# A helical minibinder against a Streptomyces primase/polymerase

The target is a DNA primase/polymerase bifunctional N-terminal domain-containing protein from Streptomyces sp. SID3343, possibly just one domain of it. The site combines short strands with loops rich in proline and glycine, and a 66-residue minibinder meets it with two helices.

Target sequence: MFDLIPAYGRLPQPSPTQNPYAPRLVAAGETFDVVEVDELLGRAVLAVLRTRNVPIGPVLHDRRHRKIGFLIPPTPVNDIPPRDRRTSPRHHGQGAWITFPPPGQPNGGPLTWLIEPTTHHLTDLRRLRTAITEAAHTLTSRARPGVE

Starting binder: HKRLSMIEELELMIKDFEQELKKVKKKTKTKDTKKDKKKIKAMEEFLEVMKEYLKYLKKEERRKRQ

In silico complex, binder last:
């Protein structure tokens, strides 16, 4: 009997969320933060991380808003850069609440794990930021092949 | 005693969460702070996700009966 995701919080109240098809609302900032990007960018980031052999922690896919979220170690609030554009990555830390998919993970749901939380490993923030920059450049270069 | 189905359990969760959301909105009505708005938005998003999973479960149950 092991809690396979002890690095992820539970709802702070004793809510009996025992339904395997029910999502959970989890506070960020204690055991994990989330970096959220647009779906297209997020898939490119995954490709960069895999190409560079960077270990990848859990990854969320929000189909309703077309977003991908990378779980990372908690980041002190003073180390979180302010957002300068709507298209910039969004960092969810302390004070944010994250919806997790149900543990049963029904196919076709509005939220799913692209990479399930089967270990304590979380994606390294510095490596993630580098991959985001590289992926964004690649997407811009593909959209305008004659410019470079 | 009867056992609730997964759909009935989720329906009860949604009902209970709607009541909790109403309580939270009532407590913050006069102080609509930035932190309170963020929490309420997160609770509303979570409620919508629960409702979408309920629809999915009902669709899957109907499909299995065919």
């Amino acid at each position: 009997m092991f809690d396979l995701i002890p690095a992820y919080g539970r709802l702070p109240q004793p809510s009996p969320t025992q339904n395997p098809y029910a999502p959970r609302l989890v506070a960020a900032g204690e055991t994990f933060d989330v970096v959220e990007v647009d779906e297209l960018l997020g898939r490119a980031v995954l490709a960069v991380l895999r190409t560079r052999n960077v270990p990848i922690g859990p990854v969320l896919h929000d189909r309703r808003h077309r977003k991908i979220g990378f779980l990372i170690p908690p980041t002190p609030v003073n180390d979180i850069p302010p957002r300068d554009r709507r298209t910039s990555p969004r960092h969810h830390g302390q004070g944010a609440w994250i919806t997790f998919p149900p543990p049963g993970q029904p196919n076709g749901g509005p939220l799913t794990w692209l990479i399930e939380p089967t270990t304590h490993h979380l994606t390294d923030l510095r490596r993630l930021r580098t991959a985001i920059t590289e992926a964004a450049h690649t997407l811009t270069s593909r959209a305008r092949p004659g410019v470079e | 005693h009867k056992r609730l189905s997964m759909i009935e359990e989720l329906e009860l969760m949604i009902k209970d969460f709607e009541q909790e959301l109403k309580k939270v909105k009532k407590k913050t009505k006069t102080k609509d702070t930035k932190k309170d708005k963020k929490k309420i938005k997160a609770m509303e998003e979570f409620l919508e996700v629960m409702k979408e999973y309920l629809k999915y479960l009902k669709k899957e149950e109907r499909r299995k009966r065919q």

Every structure and every gain or loss in binding here is computed, with no measurement to confirm it. Each round swaps binder residues in the reference, the best design so far.

## Helix 2 against the loops and strands

What does Leu57→Phe do, late in helix 2?

Prediction: it ranks higher and becomes the reference. Leucine only grazes the target's Tyr21, whereas phenylalanine rests against both Tyr21 and Pro106. The broader ring probably fills the space between them better, although the binder's Tyr56 loses a backbone hydrogen bond to target Asn107.

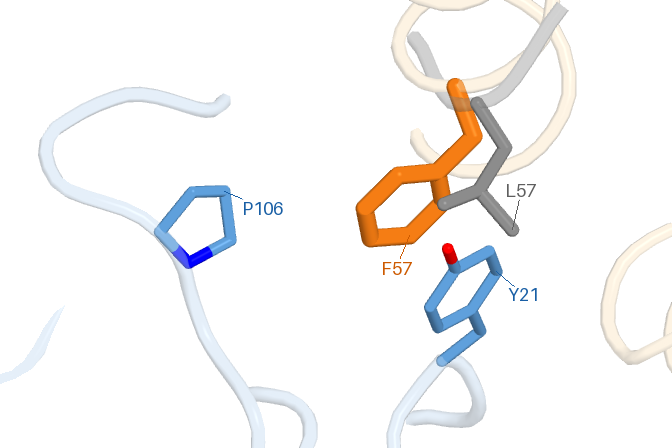
Leu57→Phe beside Tyr21 and Pro106, with the old side chain gray, the new one orange and target residues blue. Dashes in these pictures mark polar contacts in a single prediction; some don't hold up in repeat predictions, and the text doesn't count them.

How does Phe46→Met fare, in the middle of that helix?

Prediction: it ranks far lower. Phenylalanine covers the target's Pro23, Arg24, Leu25 and Thr99. Methionine misses Thr99, the binder shifts, and its Phe57 leaves target Pro106. A flexible chain seems a poor substitute for a flat, rigid ring here.

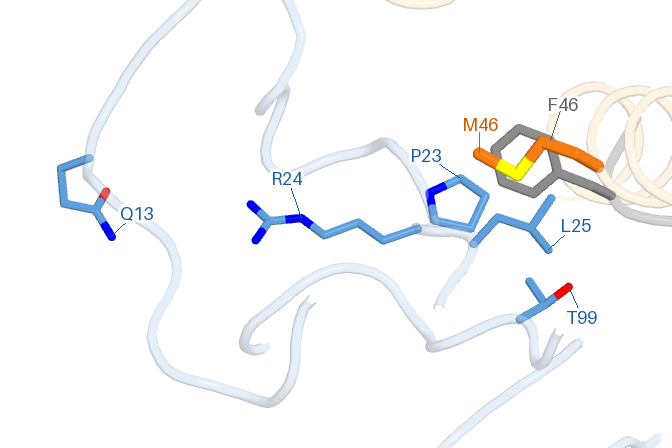
Phe46→Met with the target's Pro23, Arg24, Leu25 and Thr99.

What about Tyr53→Arg, two turns further along?

Prediction: binding is much worse. Tyrosine lies against the target's Pro102, Gly109 and Pro110 and hydrogen-bonds to the backbone of Leu111. With arginine, the binder cannot be placed reliably, so its contacts are unknown. This largely nonpolar patch may accommodate a charge badly.

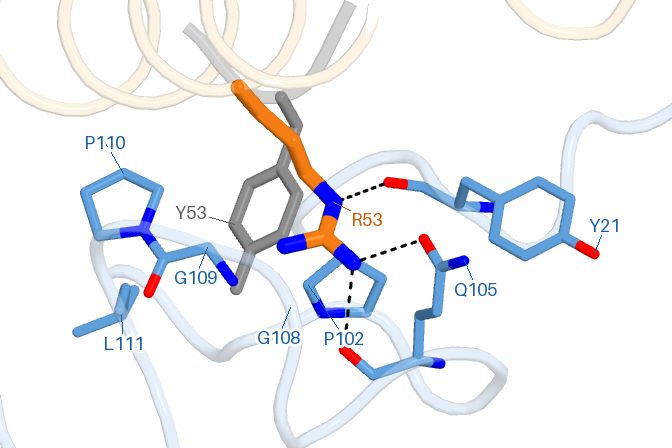
Tyr53→Arg near the target's Pro102, Gly109, Pro110 and Leu111.

## Across both helices

What follows from Met13→Val in helix 1?

Prediction: the design ranks lower. Methionine reaches the target's Ala22, while valine makes no lasting contact. Valine is nonpolar too, but probably too short, and its branching next to the backbone is less suited to a helix.

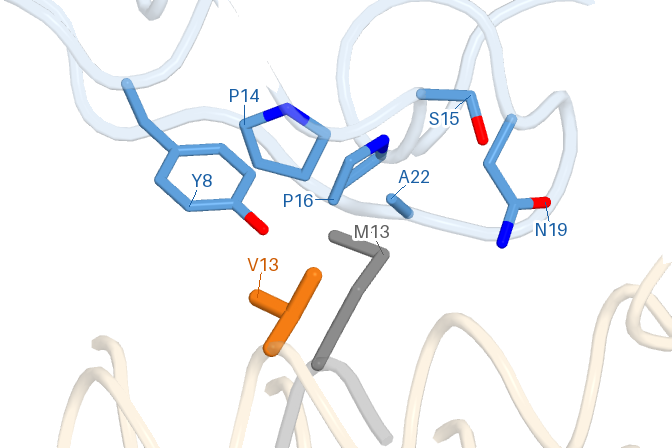
Met13→Val near the target's Asn19 and Ala22.

Back in helix 2, what happens with Tyr53→Leu?

Prediction: it is expected to bind worse. Leucine keeps the target's Pro102 and Pro110 and adds Pro23, but gives up Gly109 and the hydrogen bond to Leu111. Binder Glu52 also loses a salt bridge to target Arg64. Nonpolar bulk apparently replaces only part of what tyrosine offers.

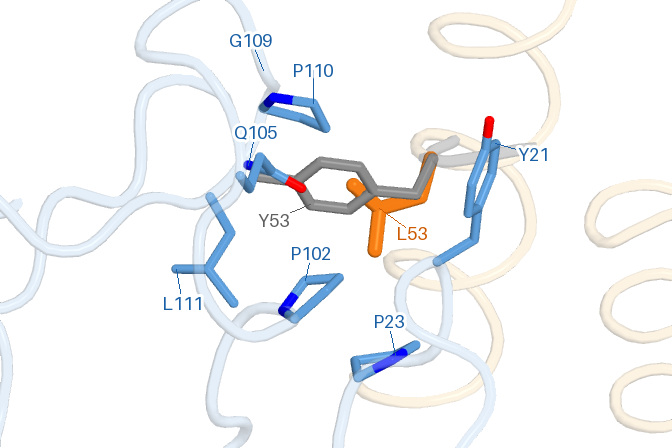
Tyr53→Leu among the target's Pro23, Pro102, Pro110 and Leu111.

How about Lys38→Leu, early in helix 2?

Prediction: the ranking is about level, and the reference stays. Lysine leans on the target's Ala96, while leucine just brushes Arg90. Neither that contact nor the positive charge seems to matter much.

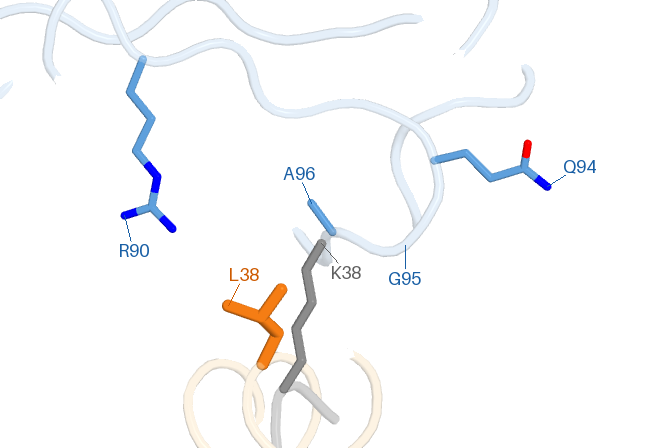
Lys38→Leu near the target's Arg90 and Ala96.

Where does Phe46→Trp leave the design?

Prediction: it ranks far lower. Phenylalanine's fit over the target's Pro23 to Leu25 and Thr99 gives way to a complex too uncertain to interpret. Tryptophan may be too large for the space, so aromatic character alone seems insufficient.

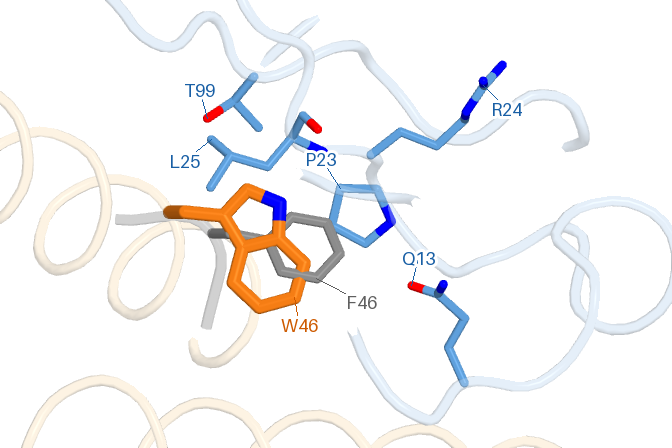
Phe46→Trp beside the target's Pro23, Arg24, Leu25 and Thr99.

What does Met13→Thr bring?

Prediction: binding is worse. Threonine trades the contact with target Ala22 for a hydrogen bond to Asn19, and binder Met6 stops packing against Asn19. Like valine, threonine is short and branched, and the new bond apparently does not make up for methionine's reach.

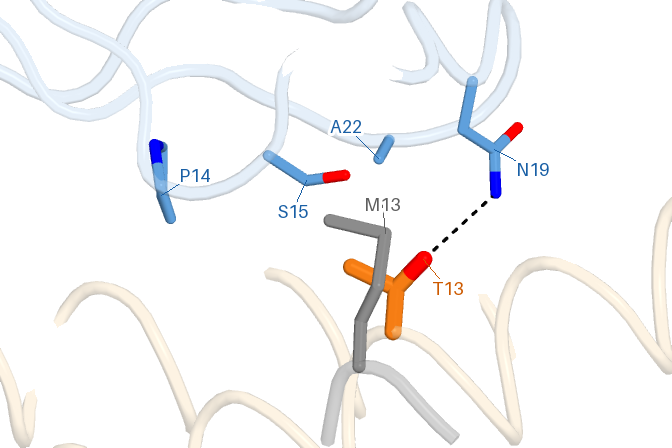
Met13→Thr with the target's Asn19 and Ala22.

What is the effect of Glu45→Gln, midway along helix 2?

Prediction: the two designs rank about equally, so glutamate stays. It forms a salt bridge with the target's Arg64, whereas neutral glutamine only skims Thr99. The bridge seems to add little, perhaps because water competes for both charges. Binder Val49 also gains target Leu111, which could offset a loss.

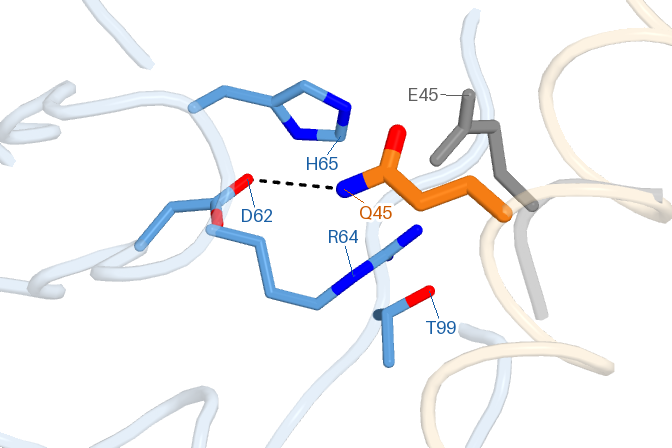
Glu45→Gln near the target's Arg64 and Thr99.

## Around the target's Asn19 to Leu25 stretch

What comes of Met6→Lys, early in helix 1?

Prediction: it ranks higher and is carried forward. Both residues lie against the target's Asn19, Pro20 and Tyr21 and make a backbone hydrogen bond with Asn19, so the contacts do not explain the gain. Lysine may preserve the packing while offering water a charged tip.

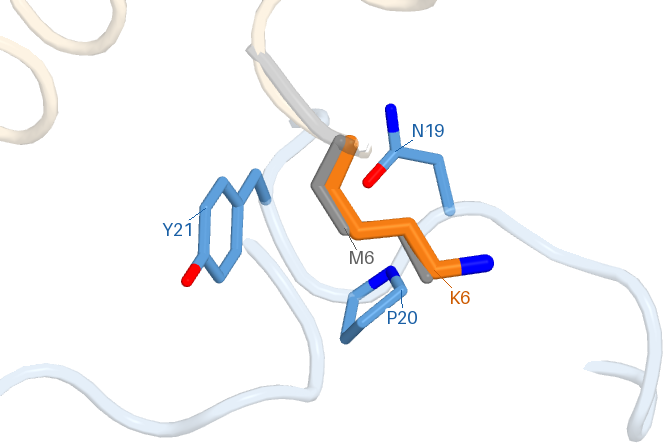
Met6→Lys against the target's Asn19, Pro20 and Tyr21.

How do Glu52→Ala/Tyr56→Phe/Phe57→Trp fare together in helix 2?

Prediction: this design is expected to bind better and becomes the reference. Alanine keeps glutamate's contact with the target's Pro110. Where Tyr56 grazed target Gly108 and Gly109, phenylalanine settles onto them and onto Pro106 and Pro110. Tryptophan retains target Tyr21, hydrogen-bonds to its backbone and reaches Pro106. Binder Val49 and Tyr53 also gain packing against target Leu111. Rings plausibly suit these flat proline and glycine surfaces, but no single swap can take the credit.

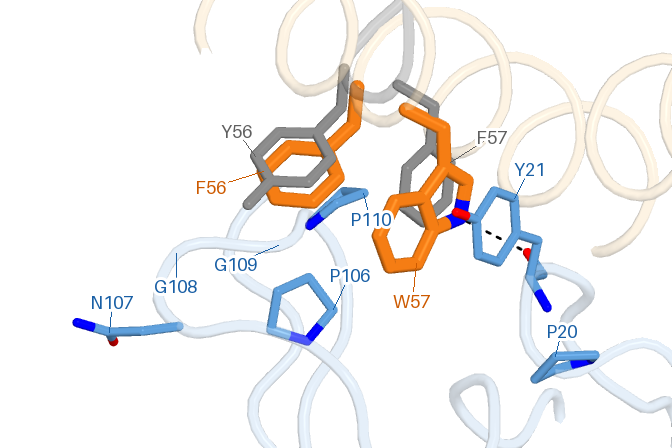
Tyr56→Phe/Phe57→Trp with the target's Tyr21, Pro106, Gly108, Gly109 and Pro110.

And Phe46→Ala?

Prediction: it ranks far lower. Alanine retains the target's Leu25 but loses Pro23, Arg24 and Thr99, probably leaving a gap. Alongside methionine and tryptophan, this suggests a spot that needs phenylalanine's particular size and shape.

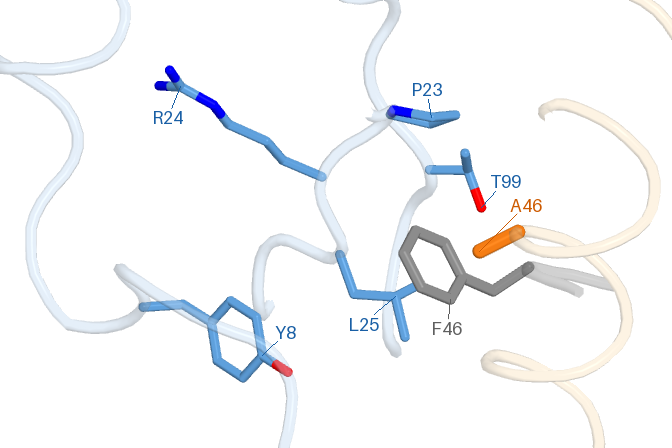
Phe46→Ala with the target's Pro23, Arg24, Leu25 and Thr99.

What does Lys6→Arg do?

Prediction: the ranking hardly moves, and lysine remains. Arginine has the same packing on the target's Asn19 to Tyr21 and the same backbone hydrogen bond. Either long, positively charged side chain appears to serve.

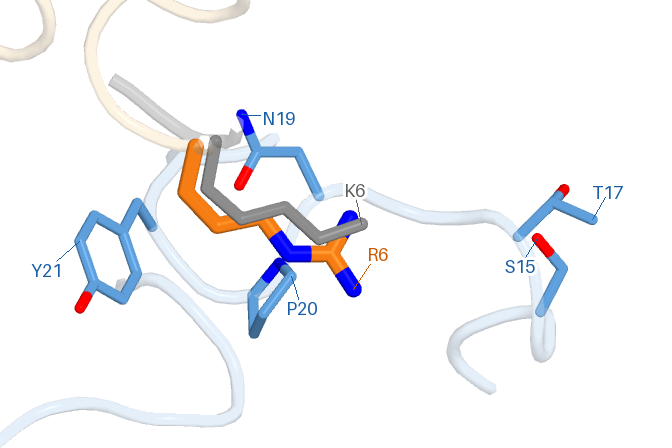
Lys6→Arg against the target's Asn19, Pro20 and Tyr21.

## The Gln94 to Trp97 edge and beyond

How does Ala42→Gly turn out, within helix 2?

Prediction: it ranks higher and joins the reference. Alanine lightly touches the target's Leu25 and Trp97. Glycine does the same and also brushes Thr99, while binder Lys39 now rests on Trp97. Glycine usually destabilizes helices, but removing the methyl group may let this one sit closer.

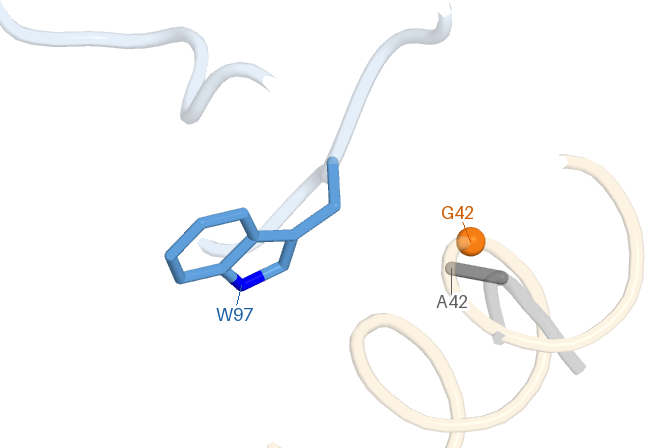
Ala42→Gly beside the target's Trp97.

What about Lys38→Asn, a turn earlier?

Prediction: binding is essentially unchanged, and the swap is not kept. Lysine now lies against the target's Gly95, while asparagine makes only glancing contact with Gly95 and Ala96. As with leucine, little seems to depend on this packing.

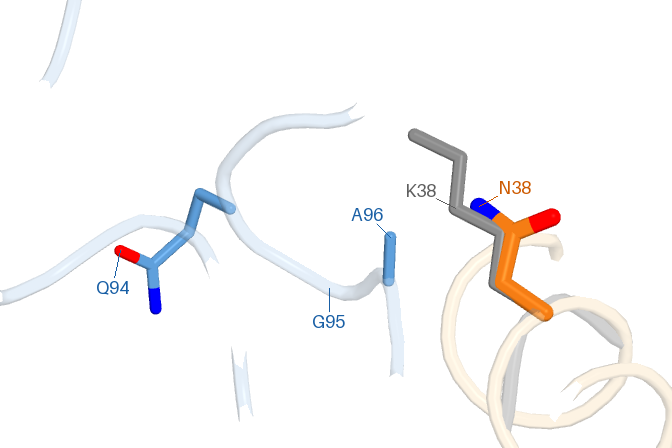
Lys38→Asn near the target's Gly95 and Ala96.

What happens with Leu10→Gln/Lys38→Arg/Tyr53→Phe, spread over both helices?

Prediction: the combination ranks lower. Glutamine exchanges leucine's packing on the target's Ala22 for a hydrogen bond to Asn19. Arginine keeps Gly95 and adds a hydrogen bond to the Gln94 backbone. Phenylalanine still touches Pro102, Pro110 and Leu111, but loses Pro106, Gly109 and the hydrogen bond to Leu111.

Binder Lys6 also loses its bond to target Asn19 and its contact with Pro20, and binder Ile7 leaves target Tyr21. Given the tolerance seen at position 38, the other two swaps are likelier causes, though none is tested alone.

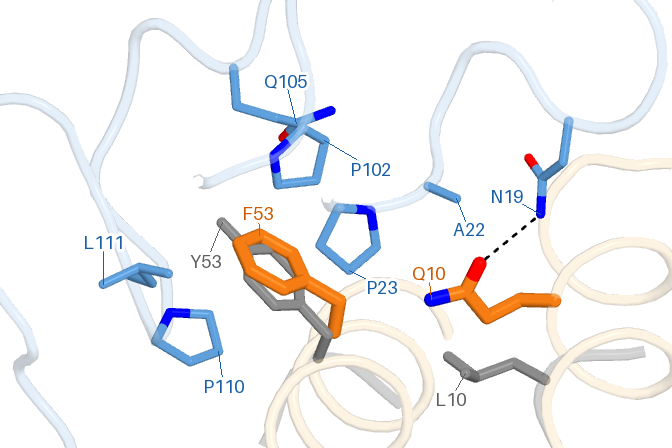
Tyr53→Phe near the target's Pro102, Pro110 and Leu111, and Leu10→Gln near its Asn19 and Ala22.

How does Lys38→Gln compare?

Prediction: it ranks about the same, so the reference stands. Glutamine keeps lysine's contact with the target's Gly95 and adds Ala96. The extra contact brings no evident benefit, again suggesting a permissive position.

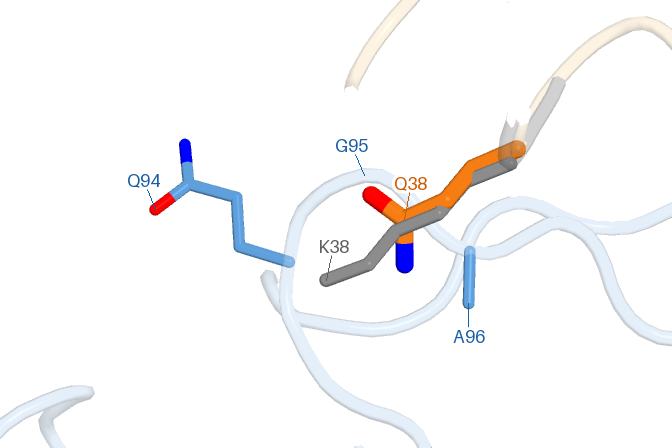
Lys38→Gln beside the target's Gly95 and Ala96.

## What this target wants

The best design carries Met6→Lys/Ala42→Gly/Glu52→Ala/Tyr56→Phe/Leu57→Trp relative to the start. It ranks far higher than the starting binder, and its interface is modelled with confidence.

Final binder: HKRLSKIEELELMIKDFEQELKKVKKKTKTKDTKKDKKKIKGMEEFLEVMKAYLKFWKKEERRKRQ

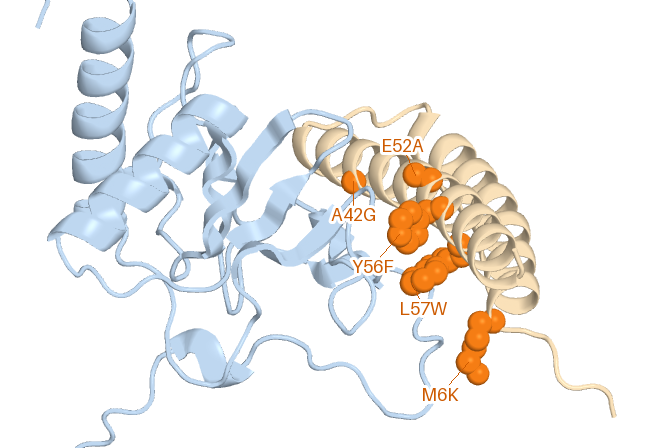
The final complex, with the target pale blue, the binder pale orange and side chains that differ from the start as orange spheres.

The predictions favor an aromatic face on helix 2. Binder Phe46 covers the target's Pro23 to Leu25 and Thr99, while Tyr53 combines packing on prolines with a hydrogen bond to the Leu111 backbone. Phe56 and Trp57, which arrive together with Ala52, extend that face over the target's Pro106 loop and Tyr21. Glycine is preferred to alanine at binder position 42, beside target Trp97.

On helix 1, they favor a long, positively charged residue at position 6 and methionine at 13. Leu10 shares the target's Ala22 with Met13, though its own contribution is not isolated. Binder position 38 accepts varied side chains, and the charge at 45 appears dispensable.

The swaps predicted to weaken binding, and so to avoid, are methionine, tryptophan or alanine at 46, arginine or leucine at 53, and short, branched residues at 13. Overall, the predictions favor close-fitting side chains on this proline-rich surface and give little reward for hydrogen bonds gained at the expense of packing.